Our target is a PAS domain-containing protein from Alphaproteobacteria.

Target sequence: MQLETDAVLGSTTLNAMYAYWIGIKGGNEIPLRRDLDPTEIGPVLLPYSLLADVDTRTQSVRHRVVGTNFTDFFGRDITGMELSTVLEGNYLEFIRGLYMLACEQRVAVVSHSRFRWDQGRLVKASRLMMPLSKDGSRSDMCYTCQVFETGEGPMPPQVFIASDGATADGSPSQSAWEDVSQKFSHLSADVI

Starting minibinder: MSISEDFDVKQTDLVILKFPKEKIEELKEYLKRKISNPDVSETQKQLSRRILDAIESGNVKKLN

Structure prediction before any mutation:
């Protein structure tokens, strides 16, 4: 079985996590934190996972669970650290803006960024941010799946918003993903 | 540990998933509030502006 989302998100890792998030949310707008089960996510996907507390009132983001892919990239364990102690400048504000968007609008967000990291190394980051709720009353957590890559590879296409045509339970319809898949069919498989 | 100070939001693509069609107007209003809020950083305004431009230029596909 091949999920249509493989081409859309440009990474089988991101597509797998999106399918998981969709599955656990059921008919709710976003999942509960307690429905997120690390044993179901598994050892292949967990390294790419980051779970954060998000307070949209103060715009604070605090890392709670950090997969080894992030630890390797940052060269240190960022568990417990607030976002502004990990990132700085325009990239900090961009990532903070994505967290606020995902949580305030209760939407899953994919972004593909190219930036120069520490001493000029060029990095491509593909990230999927998926809001959660601790107790169902508000969106106050975000689950991020992110893949890092180095090099000069092609940039993904322009900003694009998929109206998801989702069923009542929030699952994307097959035809909805076929249209989005066409727009992203050229995204690099190197991310995986 | 740092990312270059010249990071540019225009060098990023954004796809918003799991977004019911009936919430497009709500998203537009959210983005306009961010753009017009003097306490919001210029980078976050640029992010919001880029998303709003995509919506208004018809880069939102009807998925059915």
């Amino acid at each position: 079985m091949q999920l249509e989302t493989d081409a859309v998100l440009g990474s089988t890792t991101l597509n797998a996590m999106y399918a998981y998030w969709i599955g656990i949310k059921g008919g709710n707008e976003i999942p509960l934190r307690r429905d997120l089960d690390p044993t179901e996510i598994g050892p292949v996907l967990l390294p790419y996972s980051l779970l954060a507390d998000v307070d949209t009132r103060t715009q604070s983001v605090r890392h709670r669970v950090v997969g080894t892919n992030f630890t390797d990239f940052f060269g240190r364990d960022i568990t417990g650290m607030e976002l502004s102690t990990v990132l700085e400048g325009n990239y900090l504000e961009f990532i903070r803006g994505l967290y606020m968007l995902a949580c305030e609008q209760r939407v899953a967000v994919v972004s593909h960024s190219r930036f120069r990291w520490d001493q000029g190394r060029l990095v491509k980051a593909s990230r999927l941010m998926m809001p959660l709720s601790k107790d169902g009353s508000r969106s106050d957590m975000c689950y991020t799946c992110q893949v890092f890559e180095t090099g000069e590879g092609p940039m993904p296409p322009q900003v694009f918003i998929a109206s998801d045509g989702a069923t009542a339970d929030g699952s994307p319809s097959q035809s909805a993903w076929e249209d989005v898949s066409q727009k992203f069919s050229h995204l690099s498989a190197d991310v995986i | 540990m740092s990312i270059s100070e010249d990071f540019d939001v225009k060098q990023t693509d954004l796809v918003i998933l799991k977004f019911p069609k009936e919430k497009i107007e709500e998203l537009k209003e959210y983005l306009k509030r961010k753009i017009s809020n003097p306490d919001v950083s210029e980078t976050q305004k640029q992010l919001s502006r880029r998303i709003l431009d995509a919506i208004e230029s018809g880069n939102v596909k009807k998925l059915n």

Every structure here is computed, and what each sequence change does is inferred from how the predicted interface is rated, with nothing measured.

We begin with Leu14Ile and Asn59Lys, a predicted gain. In the binder's strand, Leu14 touches target Val109 and pairs its backbone with Phe160. Ile14 extends that pairing to Gln158 and rests on Val159, perhaps because beta-branched side chains suit strands. In the binder's tail, Asn59 only grazes target Val159, whereas Lys59 lies against Phe160 and forms backbone hydrogen bonds with Ile161. Either mutation could be responsible, and both enter the working design.

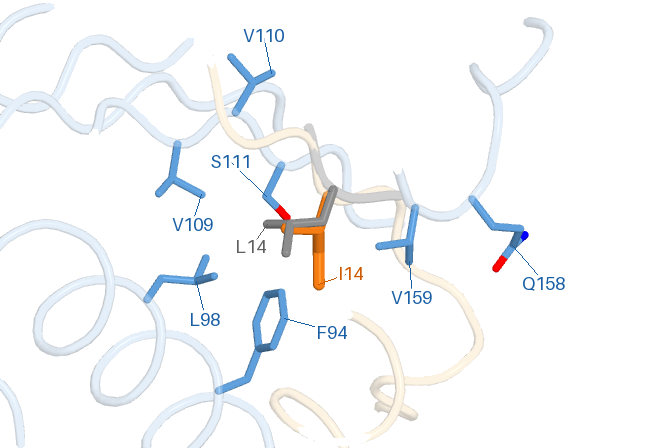
Leu14Ile near target Val109, Gln158 and Val159, with the old side chain gray, the new one orange and target residues blue. Here and below, any dashes link polar atoms that lie close in one sampled model; the text follows the consensus of the predictions, so the two can differ.

Next come Val9Glu and Leu27Arg, and this mutant ranks worse. Arg27, in the binder's first helix, adds hydrogen bonds to target Gln105, which the leucine simply leans on. But loop residue Val9 covers target Phe94, and glutamate hardly reaches it. Putting a charge beside that aromatic ring may cost more than the new bonds return.

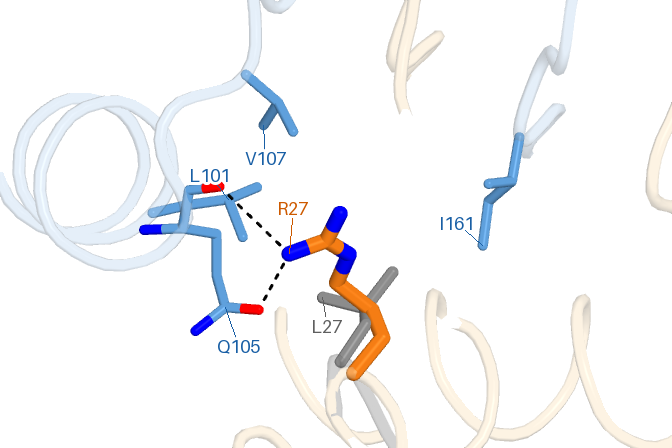
Leu27Arg with target Leu101, Gln105 and Val107.

Combining Ser2Glu, Ile16Thr, Gln44Leu and Leu47Met gives a large predicted loss, and the binder docks differently. The smaller, polar Thr16 leaves the hydrophobic patch of target Leu101, Val107 and Ile161. Leu44 cannot make glutamine's hydrogen bonds to target Gln59 and Glu93, Glu2 loses the backbone pairing with target Asp118, and Met47 trades target Leu98 for Phe184. With so much disturbed, we cannot single out a cause.

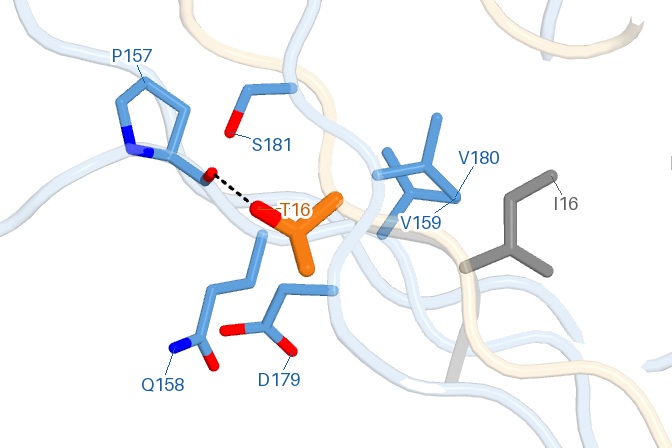
Ile16Thr near target Gln158, Val159 and Asp179, with the old binder laid onto the new pose.

With Asp13Asn, Gln44Phe, Lys61Asp and Leu63Asn, the modelled interaction gets weaker. Asn13 picks up contact with target Met155, Pro156 and Pro157. However, Phe44 gives up the hydrogen bonds to target Gln59 and Glu93, while Asp61 and Asn63 let go of the target's strand around Phe160 to Ser163. Those losses plausibly outweigh the addition.

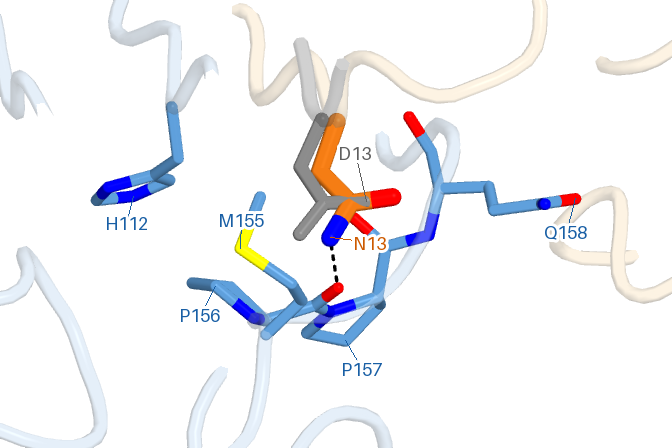
Asp13Asn with target His112, Met155, Pro156, Pro157 and Gln158.

Lys10Val with Lys34Ile is predicted to be severely damaging. Val10 finds target Arg114, where the lysine has no stable partner, but Ile34 removes the first helix's salt bridge to target Glu104. The binder shifts, and its N-terminus loses contacts with target Tyr91, Trp117 and Asp118. The new contact may come at the price of that displacement.

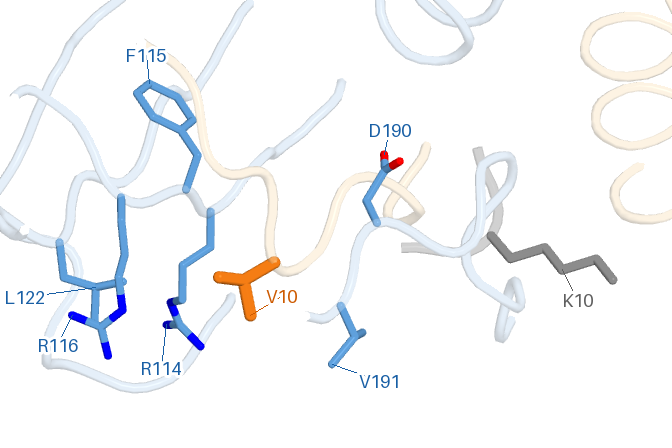
Lys10Val near target Arg114, with the old binder laid onto the new pose.

The mutant carrying Asp13Glu and Lys61Arg is predicted to be neutral. Both mutations preserve charge. Glu13 still pairs its backbone with target His112, and Arg61 keeps the backbone bonds to target Ile161 and Ser163 while also reaching Leu3. Little changes, and the working design stays as it is.

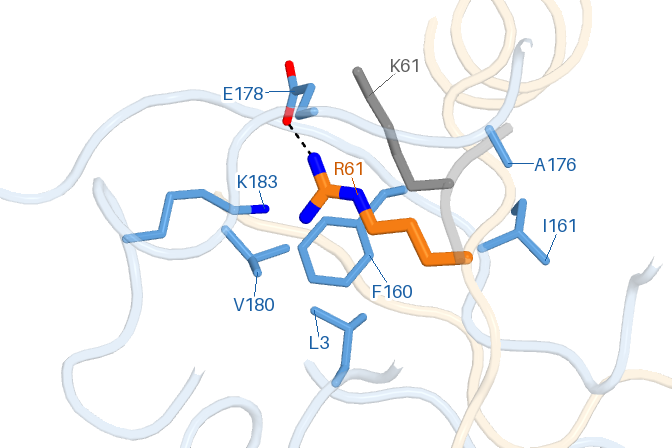
Lys61Arg with target Leu3, Phe160 and Ile161.

Now take Ile16Thr, Leu17His, Leu47Tyr and Asn64Tyr, which together rank far worse. No reliable placement emerges, so we can only consider what is given up. On the target, Ile16 covers Leu101, Val107 and Ile161; Leu17 covers Tyr18, Ala108 and Val110; and Leu47 covers Phe94, Gly97 and Leu98. Each replacement brings polarity to these largely nonpolar surfaces, a likely problem. The terminal Asn64, which hydrogen-bonds to target Glu4, also goes.

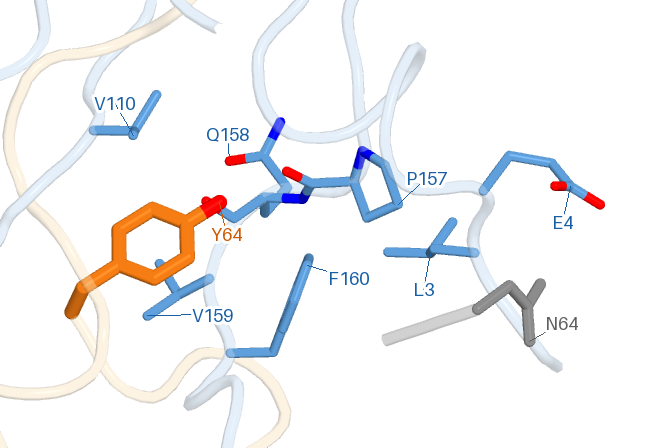
Asn64Tyr near target Leu3 and Glu4, with the mutant laid onto the earlier design's pose.

For Val15His and Lys61Gln, we see a predicted loss. His15 retains valine's contacts with target Val8 and Phe160 and its backbone pairing with Val110, though it is more polar for that setting. Gln61 still touches target Phe160 but loses the backbone bonds to Ile161 and Ser163, and binder Lys59 loses its pairing too. A loosened tail may be the explanation.

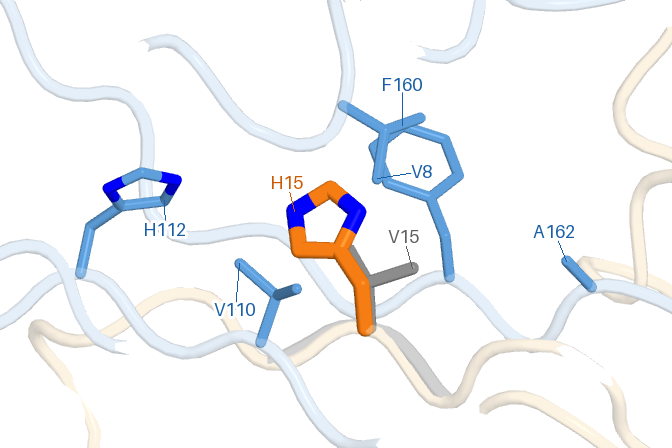
Val15His with target Val8, Val110 and Phe160.

Asp13Leu and Val60Ile are predicted to be strongly deleterious, leaving the binder's position uncertain. Asp13 hydrogen-bonds along target Ser111, His112 and Gln158, and leucine has no polar side-chain group to offer there. Val60 rests on target Ile161, so isoleucine is a conservative replacement. That makes Leu13 the likelier cause, but we have no dependable new contacts to check.

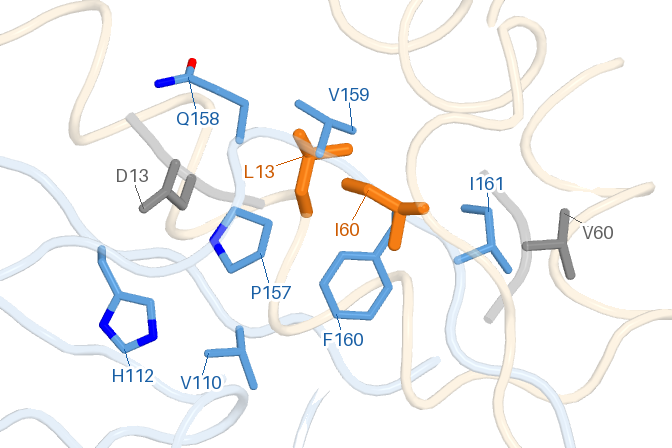
Asp13Leu and Val60Ile near target His112, Gln158 and Ile161, with the mutant laid onto the earlier design's pose.

We turn to Lys23Arg, Tyr30Trp, Val40Leu and Val60Ile, and the modelled interaction gets stronger. Arg23 keeps the salt bridge to target Glu29 and adds hydrogen bonds to Gln105. In the first helix, Trp30 retains tyrosine's contacts with target Leu101, Glu104 and Gln105, and its larger ring also reaches Met100. Leu40 merely brushes target Gln59, and Ile60 stays on target Ile161. All four join the working design, with the credit undivided. Ile60 is evidently acceptable here, which adds to our suspicion of Leu13.

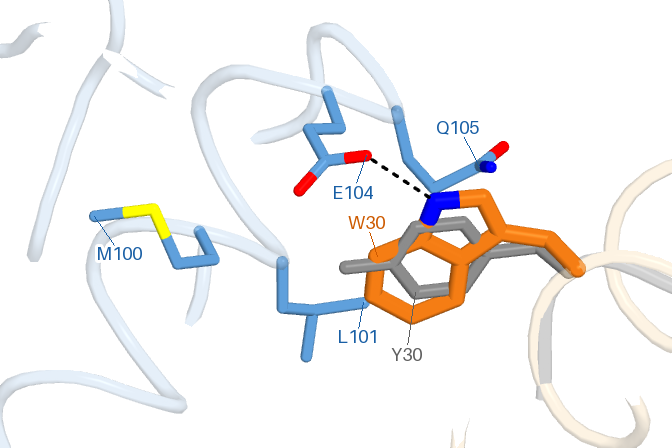
Tyr30Trp with target Met100, Leu101, Glu104 and Gln105.

Phe7Met with Phe19Pro ranks worse, and the binder shifts. Phe7 nestles against target Asn90, Tyr91 and Phe94, where the flexible methionine finds no lasting hold. Phe19 covers target Val107 and Ile161 and pairs its backbone with Ala162. Proline, lacking both the aromatic ring and an amide hydrogen, only skims Val107. Either loop may need its phenylalanine.

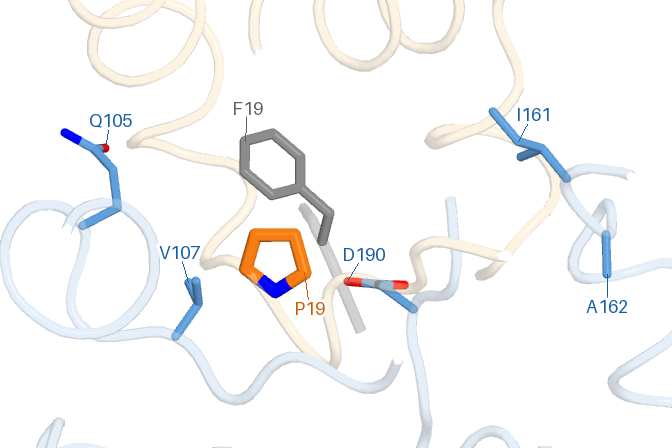
Phe19Pro with target Val107, Ile161 and Ala162.

Asp13Tyr and Lys34Arg are predicted to be advantageous, and both go into the working design. Tyr13 keeps the backbone pairing with target His112 and the contact with Gln158, and now also lies against Pro156. Arg34 makes only glancing contacts, without lysine's salt bridge to target Glu104, so that bridge seems dispensable. The flat ring at binder position 13 is the more plausible source of the gain, though it is not tested alone. Given the leucine mutant, hydrophobicity by itself is probably insufficient.

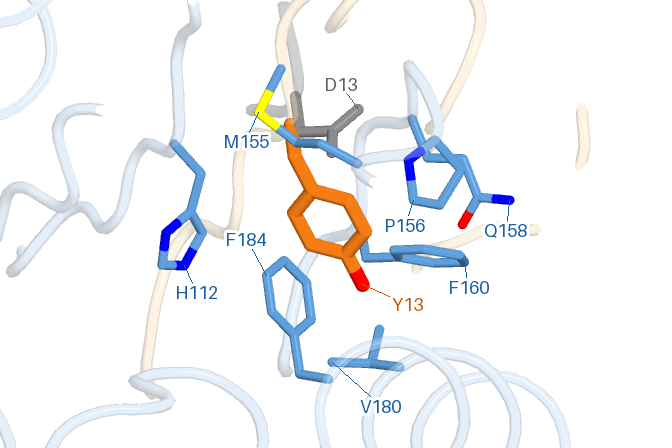
Asp13Tyr with target His112, Pro156 and Gln158.

Lys18Arg, Lys21Ile, Arg50Glu and Ile60Val bring a predicted loss. Arg18 preserves the backbone pairing with target Ala162, and residue 21 remains peripheral. In the second helix, Arg50 lies along target Val159, which the shorter glutamate scarcely meets. Val60 still touches target Ile161, with a smaller side chain. Thinner coverage of this target strand is a possible reason.

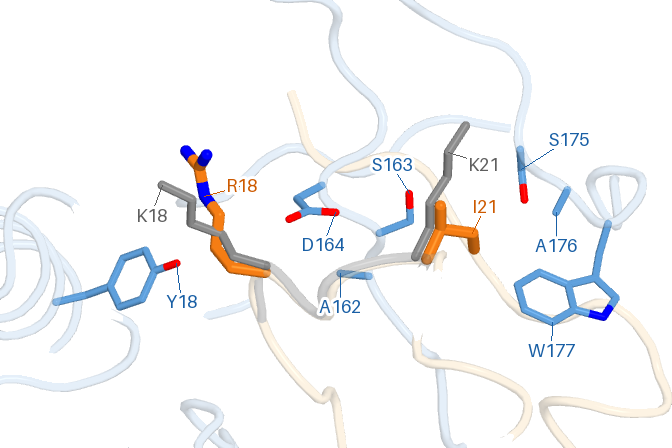
Lys18Arg and Lys21Ile with target Ala162, Ser163 and Asp164.

Ala54Asp with Ile60Val is predicted to be deleterious. Both positions keep their partners, target Val159 and Ile161 respectively, but Asp54 sets a charge against a hydrophobic side chain. Binder Lys59 also loses its hold on target Phe160 and Ile161. Since Ile60Val appears in the previous mutant as well, it may contribute to both results.

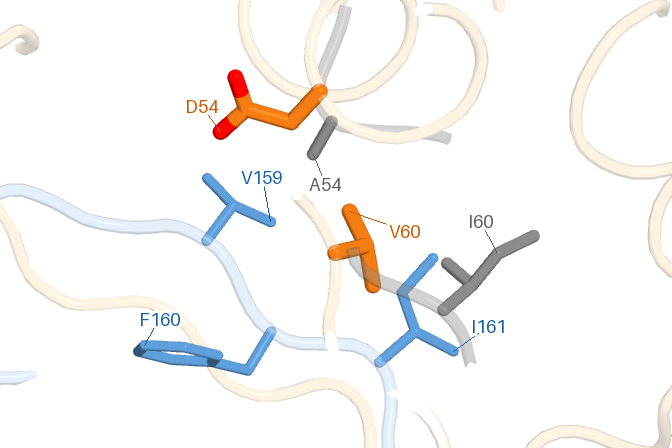
Ile60Val and Ala54Asp with target Val159, Phe160 and Ile161, with the old binder laid onto the new pose.

With Ile16Lys and Phe19Tyr, the modelled interaction gets much weaker. Lys16 abandons the patch of target Leu101, Val107 and Ile161, and Tyr19 loses phenylalanine's contacts with the latter two. The binder shifts, and its Ile14 unpairs from target Gln158 and Phe160. Burying a lysine would be costly, and both Thr16 mutants also fare very badly, so this site probably needs a nonpolar side chain.

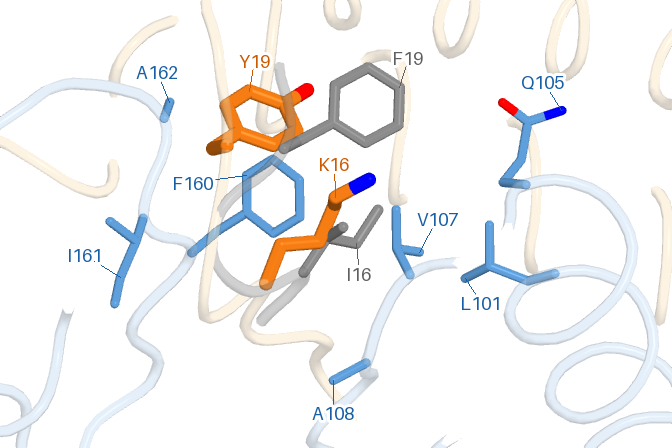
Ile16Lys and Phe19Tyr with target Leu101, Val107 and Ile161.

The best design overall is the one reached with Asp13Tyr and Lys34Arg, which also carries Leu14Ile, Lys23Arg, Tyr30Trp, Val40Leu, Asn59Lys and Val60Ile. It ranks far better than the start, and its interface is predicted with confidence.

Its sequence: MSISEDFDVKQTYIVILKFPKERIEELKEWLKRRISNPDLSETQKQLSRRILDAIESGKIKKLN

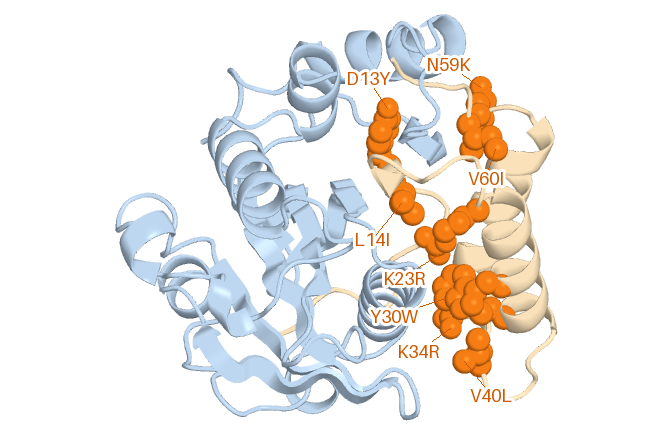
The final complex, with the target pale blue, the binder pale orange and side chains that differ from the start as orange spheres.

So what does this target want? The predictions favor a binder strand that pairs with two target segments, Ala108 to His112 and Gln158 to Ala162. Along that strand they favor tyrosine at 13, isoleucine at 14 and nonpolar residues at 15 to 17, especially Ile16, which shares the target's Leu101, Val107 and Ile161 patch with binder Phe19.

They also favor covering target Phe94 with the binder's Phe7, Val9 and Leu47, and keeping polar Gln44 to meet target Gln59 and Glu93. A large aromatic at binder position 30 suits target Met100 and Leu101, while arginine at 23 bridges Glu29 and Gln105. In the tail, they favor Lys59 and Ile60 along the target's Phe160 and Ile161, with lysine or arginine at 61.

Bearing in mind that every mutant combines several mutations, the predictions argue against polar or charged residues at binder position 16, acids at 9, 50, 54 and 61, leucine at 13, proline at 19, and any change that undoes the backbone pairing.